Engineer: The target is a co-chaperone DjlA N-terminal domain-containing protein from Burkholderiales.

Target sequence: MRHYPVNSPQAAARIVALTVVADGDIAASEIECLDRLAVHEQLGLTRHELLTLLDHFCEDLLSSGQLNWADICPVDERTLADLMSEIEDFTLRLKVLRLCVELAEADAHVDDGESAVLSAAVEHWGLHREMFRPPARN

Starting nanobody, numbered sequentially along the chain: EVQLQASGGGLVQAGGSLRLSCAASRSILYALRSGWYRQAPGKQRELVASISIVDSIKYPDSVKGRFAISRDNAENTVYLQMNSLKPEDTAVYYCNTRFGLKQDFWGQGTQVTVSS

In silico complex, binder last:
Amino acid sequence: MRHYPVNSPQAAARIVALTVVADGDIAASEIECLDRLAVHEQLGLTRHELLTLLDHFCEDLLSSGQLNWADICPVDERTLADLMSEIEDFTLRLKVLRLCVELAEADAHVDDGESAVLSAAVEHWGLHREMFRPPARN
Amino acid sequence: EVQLQASGGGLVQAGGSLRLSCAASRSILYALRSGWYRQAPGKQRELVASISIVDSIKYPDSVKGRFAISRDNAENTVYLQMNSLKPEDTAVYYCNTRFGLKQDFWGQGTQVTVSS
């Protein structure tokens, strides 16, 4: 698995990549959705850099043998913990989670990936979905 | 679910050229990476060329400057132009395509034989 600096755009993009690849192969609609929502801009990456990261992430997972298709999350628990640990900044954690929710609202193909990432956010970051939407009256 | 058909191999004299084609049974527009590999008898399969979804291309030093990979998304086909062929380029050539975390899809090989 490639290493990126903690709180880097690339580390954040891998959590979004996990959301997109969770059901296996990437569909054309998922790439189109990433473009339509300008996910690369929101992460501080070029489109070229984001798609390169997707290619490298899949390559690393395939070469490492860390895939487990029995669960909604296709990566093993150690790999998931490592990915989540690369993001320590609270604001960046919220941004990543909001992007994953936005992707799932726009493309049903990513629903399982969103569920996997939201579960990981509870377990590793202590963050629940309610914590990143506007409070009604607090 | 993706079937790849490699073609264009044959017998050619050293210094000659061949163009290999890899036709896919469905769109490869959003394939993360497509490529060509070769395997000579008694050797490991080795990368010859690959092209990513963003047209980033890789060649090993052994073929750089002689081979060119390209993609035609409208025809769902990946090409390998091989120029200045050498006897050591003799091998079975295979194409592949990757869409994500599932296994790579591989075509059947096409034989390239370069005589001196």
């Amino acid at each position: 698995m490639r290493h990126y600096p903690v709180n880097s755009p690339q580390a954040a993009a891998r959590i979004v990549a996990l959301t997109v690849v969770a059901d296996g192969d990437i569909a054309a609609s998922e790439i189109e959705c990433l473009d339509r929502l300008a996910v690369h801009e929101q992460l501080g990456l070029t489109r070229h850099e984001l798609l390169t990261l997707l290619d490298h992430f899949c390559e690393d997972l395939l070469s490492s043998g860390q895939l487990n298709w029995a669960d909604i999350c296709p990566v093993d628990e150690r790999t998931l913990a490592d990915l989540m640990s690369e993001i320590e900044d609270f604001t960046l954690r919220l941004k990543v989670l909001r992007l994953c929710v936005e992707l799932a609202e726009a493309d049903a193909h990513v629903d399982d990936g969103e569920s996997a990432v939201l579960s990981a956010a509870v377990e590793h970051w202590g963050l629940h979905r309610e914590m990143f939407r506007p409070p009604a009256r607090n | 679910e993706v079937q790849l058909q490699a073609s264009g191999g044959g017998l050619v004299q050293a210094g000659g050229s061949l163009r290999l084609s890899c036709a896919a049974s469905r769109s490869i527009l959003y394939a993360l990476r497509s490529g060509w590999y070769r395997q000579a008898p008694g050797k490991q399969r080795e990368l010859v060329a690959s092209i990513s979804i963003v047209d980033s291309i890789k060649y090993p030093d052994s073929v750089k400057g002689r081979f060119a990979i390209s993609r035609d998304n409208a025809e769902n086909t990946v090409y390998l132009q091989m120029n200045s062929l050498k006897p050591e380029d003799t091998a079975v050539y295979y194409c592949n395509t990757r869409f994500g975390l599932k296994q790579d899809f591989w075509g059947q090989g096409t034989q390239v034989t370069v005589s001196s």

Analyst: All structures and binding effects here come from computation, not measurement.

Engineer: What happens with Leu101 to Glu, in the binder's CDR3?

Analyst: Computed binding goes down. Leu101 sits in a largely hydrophobic pocket lined by the target's Val21, Cys58, Leu61, Leu67 and Trp69, while its backbone hydrogen-bonds to Gly24 and Asp25. Glu loses all of that, and the binder shifts, leaving it beside target Ala22 and the like-charged Asp23. The pocket probably cannot accommodate a carboxylate.

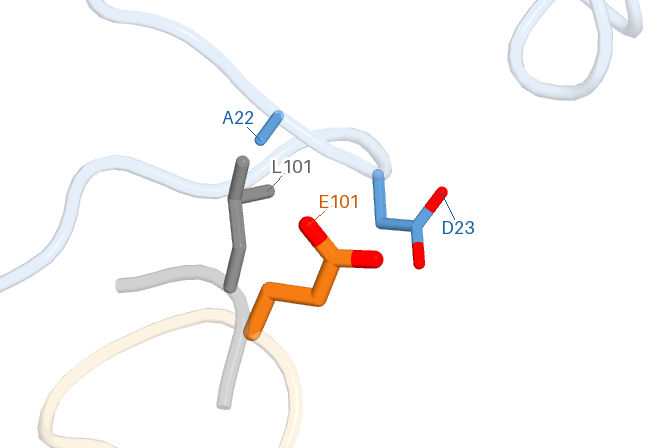
Leu101 to Glu, with the old binder laid onto the new pose, the old side chain gray, the new one orange and target Ala22 and Asp23 blue. These views use one predicted model apiece and draw its polar contacts as dashes; the text goes by what most predictions agree on, which may be fewer bonds.

Engineer: How about Arg98 to Lys, Phe99 to Leu and Leu101 to Pro together in CDR3?

Analyst: That is predicted to be very damaging, and no reliable complex emerges. In the parent sequence, Arg98 rests against target Leu62, and Phe99 makes a backbone hydrogen bond with target Ile26. Proline lacks an amide hydrogen and could disrupt backbone pairing at 101, but no single mutation can be blamed.

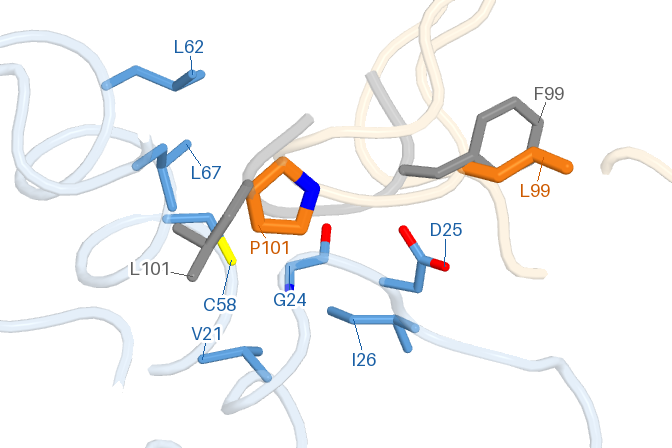
Leu101 to Pro and Phe99 to Leu, with target Val21, Gly24, Asp25, Ile26, Cys58, Leu62 and Leu67.

Engineer: And Phe99 to Glu alone?

Analyst: It is computed to be unfavorable. Phe99 lies against target Asp25 and bonds to Ile26, whereas Glu only grazes that loop. The binder's Gln103 picks up a hydrogen bond to Asp25, apparently without compensating. An acid may be unwelcome so near the target's aspartate.

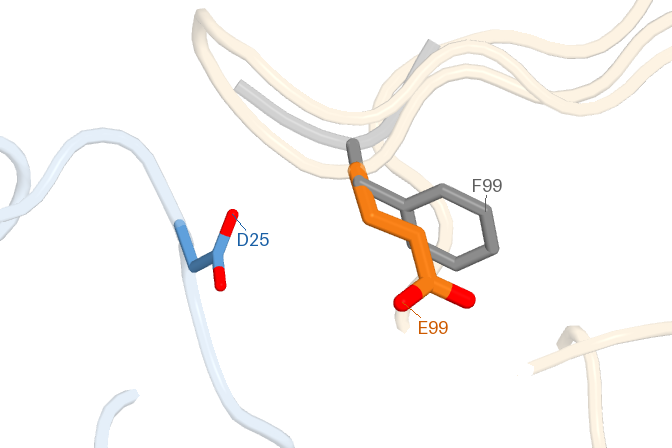
Phe99 to Glu, beside target Asp25.

Engineer: What does Val54 to Tyr do in CDR2?

Analyst: Computed binding drops sharply. Val54 touches target His48 and Leu51 on a helix. Tyr keeps His48, reaches Thr52 and hydrogen-bonds to Asp55 and His56, but gives up Leu51, and the binder's Leu32 leaves target Leu54. The ring may be too bulky for a close fit, despite its new bonds.

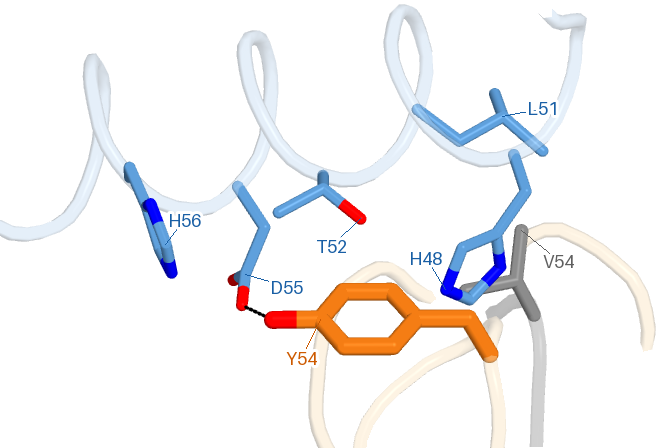
Val54 to Tyr, with target His48, Leu51, Thr52, Asp55 and His56.

Engineer: Suppose the candidate has Tyr30 to Gly and Arg33 to Pro in CDR1, plus Phe99 to Asp.

Analyst: The combination is computed to be highly unfavorable, with no dependable binding mode. It removes the Tyr30 ring that covers target Ala28, Ile31 and Glu32, and the Arg33 charge that pairs with target Asp55. It also puts an acid at 99. Any of these could contribute.

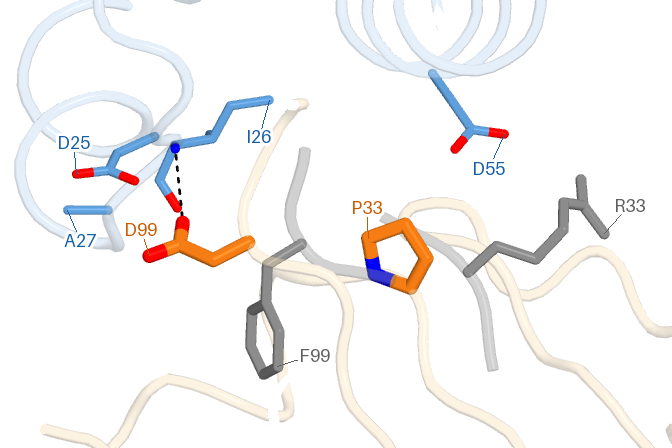
Phe99 to Asp and Arg33 to Pro, with target Asp25, Ile26, Ala27 and Asp55.

Engineer: What about Leu32 to Tyr, Arg98 to Lys and Gly100 to Val?

Analyst: Computed binding falls a long way, and the binder's placement is uncertain. In the parent sequence, Leu32 nestles among target Ile26, Leu54 and Cys58, and the Gly100 backbone bonds to target Asp25. Larger residues could crowd both spots, though the change at 98 might be responsible instead.

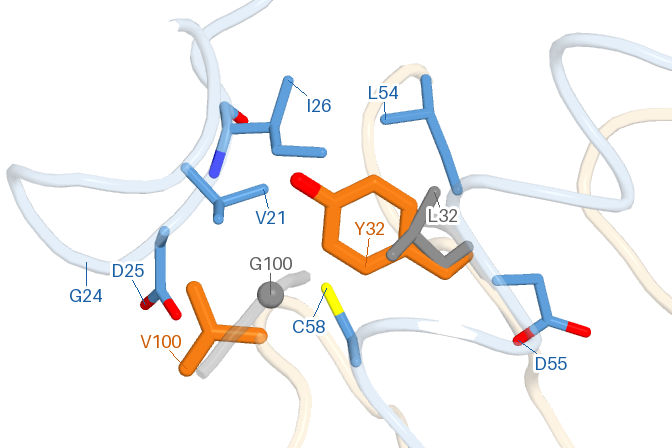
Leu32 to Tyr and Gly100 to Val, laid onto the earlier pose, with target Val21, Gly24, Asp25, Ile26, Leu54, Asp55 and Cys58.

Engineer: How does Leu32 to Glu fare with Ser52 to Gly and Phe99 to Met?

Analyst: The set is predicted to be damaging. The binder's new Glu32 keeps target Cys58 but loses Ile26 and Leu54, and sits near the acidic Asp55 and Glu59. Gly52 loses serine's faint contact with Asp55, while Met99 preserves what Phe did. Repulsion at 32 is a plausible cause, but it is not isolated.

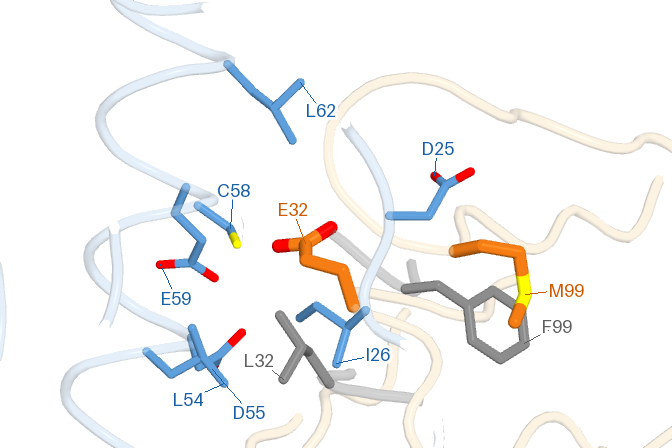
Leu32 to Glu and Phe99 to Met, with target Asp25, Ile26, Leu54, Asp55, Cys58, Glu59 and Leu62.

Engineer: What is the effect of Lys102 to Asn in CDR3?

Analyst: Computed binding goes up, so this becomes the parent sequence. Both residues lie against target Gly24 and Asp25. Lys bonds to Asp25 through its backbone and forms no salt bridge, whereas Asn offers a side-chain hydrogen bond. A short amide may suit this loop better than a long, flexible cation.

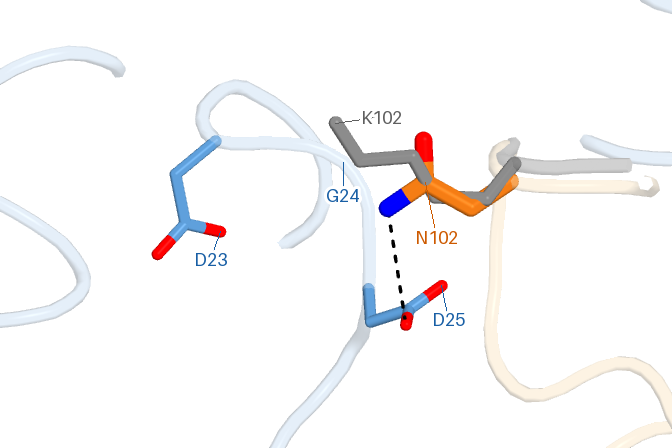
Lys102 to Asn, with target Asp23, Gly24 and Asp25.

Engineer: With Asn102 in place, what about Val54 to His, Gly100 to Leu and Leu101 to His?

Analyst: They are predicted to be severely damaging, and the binder moves to a different surface. His54 meets target Glu114 and Ser115, Leu100 meets Ile72, Ala116 and Ser119, and His101 lies by Asp76, Glu77 and Leu80. Losing the leucine in the pocket could explain the move, though the other mutations may share in it.

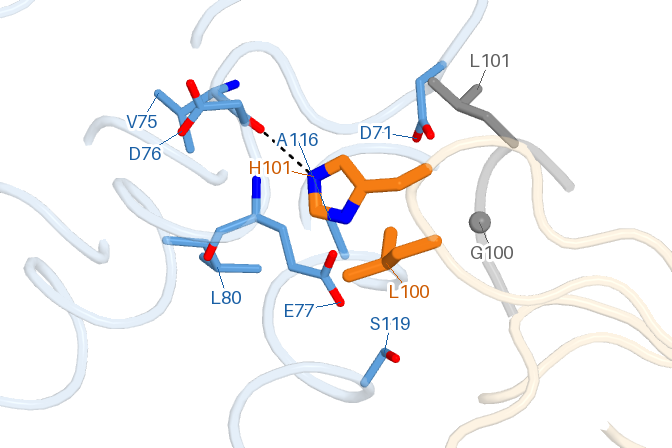
Leu101 to His and Gly100 to Leu, with the old binder laid onto the new pose and target Asp71, Val75, Asp76, Glu77, Leu80, Ala116 and Ser119.

Engineer: And Tyr30 to Met?

Analyst: Computed binding goes down steeply. In this parent sequence, Tyr30 covers target Ala28, Ile31 and Glu32 and hydrogen-bonds to the last. Met keeps Ala28 and Ile31 but loses Glu32, and the binder's Phe99 and Asn102 disengage from target Asp25. A broad ring seems to seat CDR1 better than a flexible chain.

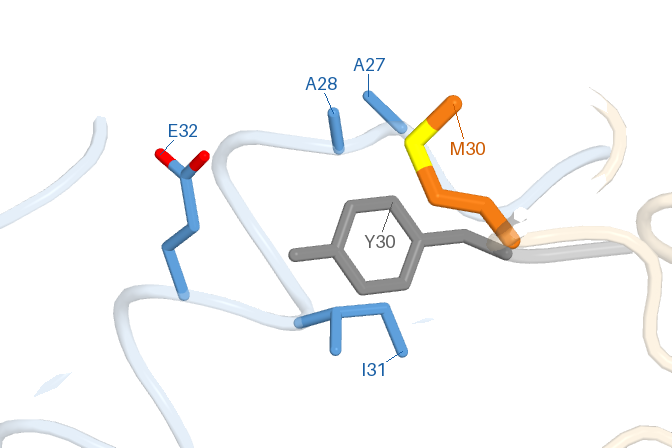
Tyr30 to Met, with target Ala27, Ala28, Ile31 and Glu32.

Engineer: What does Arg98 to Lys do by itself?

Analyst: It is computed to be strongly unfavorable, leaving no trustworthy pose. Arg98 forms a salt bridge with target Asp55 in the current parent sequence. Lys keeps the charge, so arginine's reach or flat guanidinium group may be what matters. This mutation could also account for the earlier combinations containing it.

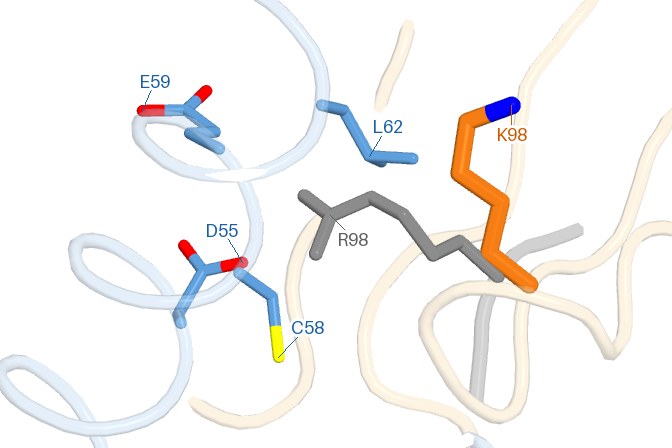
Arg98 to Lys, with target Asp55, Cys58, Glu59 and Leu62.

Engineer: What about Leu32 to Phe?

Analyst: The prediction is that it is very damaging. Like Leu, Phe touches target Ile26, Leu54 and Asp55, but it trades Cys58 for Ile31. Elsewhere, the binder's Ile53 leaves target Leu51 and Tyr30 loses its hydrogen bond, although CDR3 gains some contacts. Shape appears to matter here as well as hydrophobicity.

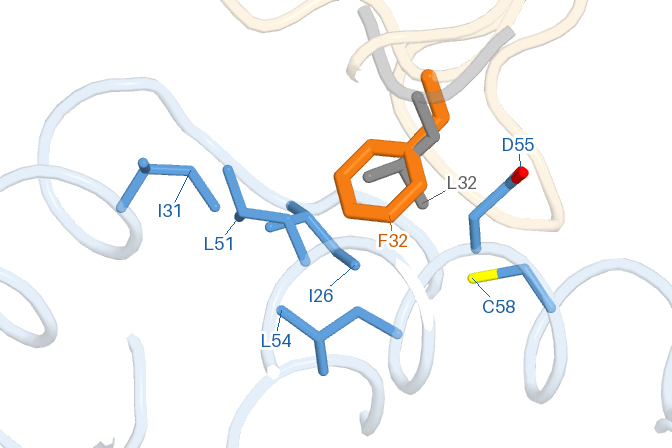
Leu32 to Phe, with target Ile26, Ile31, Leu51, Leu54, Asp55 and Cys58.

Engineer: And Leu32 to Lys?

Analyst: Computed binding plunges, and the complex cannot be modelled with confidence. Although target Asp55 is nearby, Leu32's other neighbors on the target, Ile26, Leu54 and Cys58, are nonpolar. Burying a charge among them is probably costly.

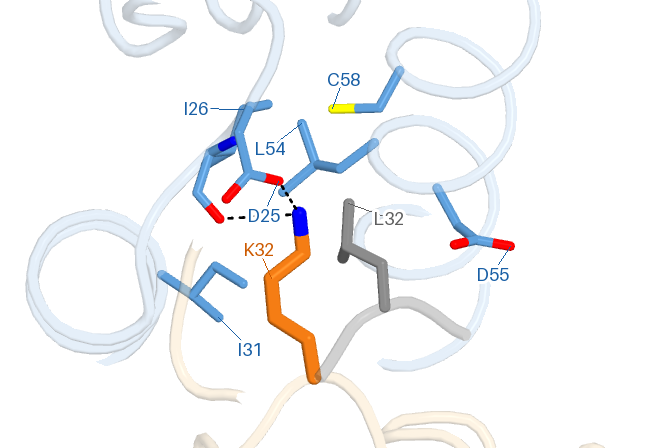
Leu32 to Lys, with target Asp25, Ile26, Ile31, Leu54, Asp55 and Cys58.

Engineer: How does Arg98 to Gln compare with the parent sequence?

Analyst: It is computed to be unfavorable. The salt bridge to target Asp55 disappears, and Gln only brushes Cys58 and Leu62. The binder's Arg26 gains a salt bridge to target Asp25, while Asn102 loses its bond there. Arginine again seems preferred, but the contacts do not explain why neutral Gln costs less than Lys.

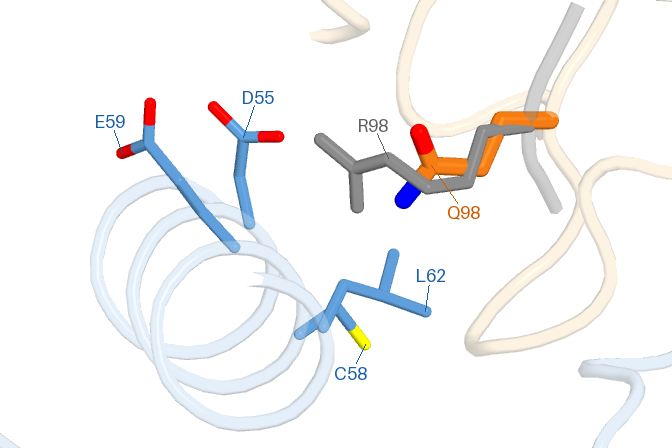
Arg98 to Gln, with target Asp55, Cys58, Glu59 and Leu62.

Engineer: What happens with Arg33 to Tyr, Val54 to Ala and Phe99 to Tyr?

Analyst: Together they are predicted to be advantageous, and all are carried forward. Tyr33 replaces the salt bridge to target Asp55 with hydrogen bonds to that side chain and to the backbone of Asp55 and Glu59. Ala54 keeps target Leu51 and swaps His48 for Thr52, while Tyr99 retains the backbone bond to target Ile26.

The binder's Arg26 now engages target Asp25 and Ile26, and Ser52 bonds to Asp55. Meanwhile, Arg98 loses its salt bridge and Tyr30 its hydrogen bond, so neither bond looks essential. The binder may sit better against the helix, but the credit belongs to the whole set.

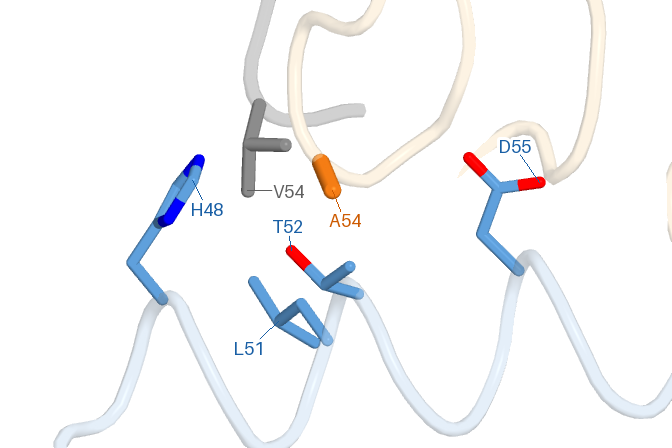
Val54 to Ala, with target His48, Leu51, Thr52 and Asp55.

Engineer: From there, what about Ser52 to Tyr, Ala54 to Pro and Asn102 to Ala?

Analyst: Computed binding goes far down, with no credible docking. Tyr may not fit where Ser52 bonds to target Asp55, and Pro could distort CDR2. Ala also removes the amide from Asn102, which now lies against target Gly24 and Trp69. Their effects cannot be separated.

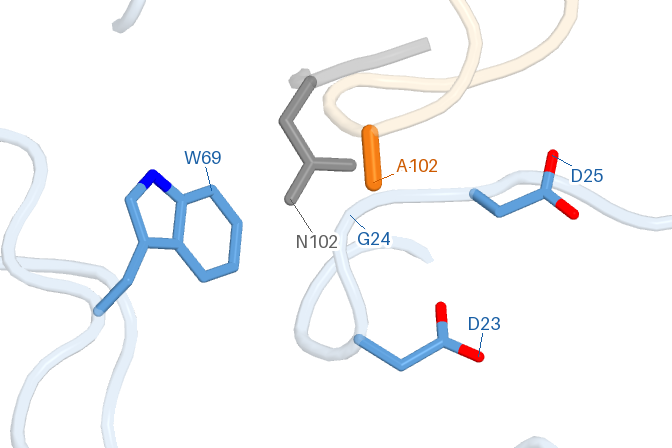
Asn102 to Ala, laid onto the earlier pose, with target Asp23, Gly24, Asp25 and Trp69.

Engineer: And Arg26 to Asn, Ala54 to Leu and Tyr99 to Asn?

Analyst: This candidate is computed to be highly unfavorable, and its pose is unresolved. Asn26 cannot form arginine's salt bridge with target Asp25, Leu54 adds bulk beside target Leu51 and Thr52, and Asn99 removes the ring next to target Ile26. Each is a possible cause.

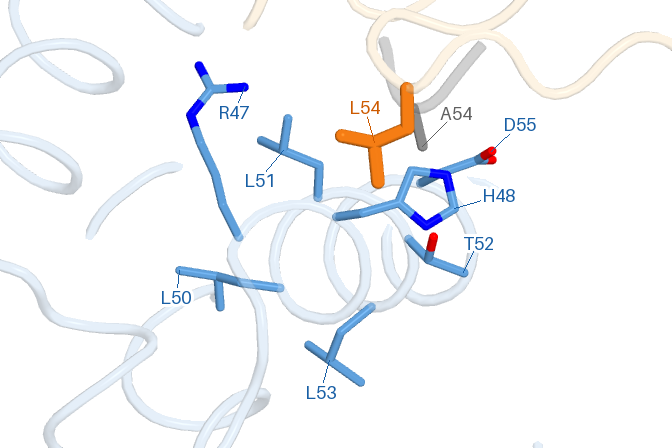
Ala54 to Leu, laid onto the earlier pose, with target Arg47, His48, Leu50, Leu51, Thr52, Leu53 and Asp55.

Engineer: Which design comes out best overall?

Analyst: The one with Arg33 to Tyr, Val54 to Ala, Phe99 to Tyr and Lys102 to Asn. Its computed binding is far above the start's, and its interface is predicted with confidence.

Final sequence: EVQLQASGGGLVQAGGSLRLSCAASRSILYALYSGWYRQAPGKQRELVASISIADSIKYPDSVKGRFAISRDNAENTVYLQMNSLKPEDTAVYYCNTRYGLNQDFWGQGTQVTVSS

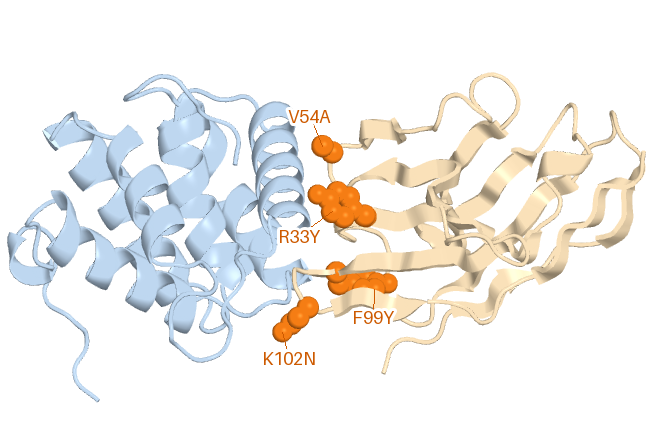
The final complex, with the target pale blue, the binder pale orange and side chains that differ from the start as orange spheres.

Engineer: So what does this target want from a binder?

Analyst: The predictions favor leucine at binder position 101, in the pocket around target Val21, Leu61 and Trp69, and another at 32, against target Ile26 and Cys58. CDR3 backbone bonds to target Gly24 and Ile26 hold the adjoining loop. Tyrosine suits 30, over target Ala28, Ile31 and Glu32, while arginine is favored at 98 and a short amide at 102.

The best design also has hydrogen-bonding Tyr33 and Ser52 at target Asp55, a small residue at 54 and an aromatic at 99, though none of these choices is isolated as a gain. Its Arg26 and Lys58 pair with target Asp25 and Glu59, respectively. The predictions argue against acids at 99 or 101, charge or a ring at 32, bulk at 54, and treating lysine as a substitute for Arg98.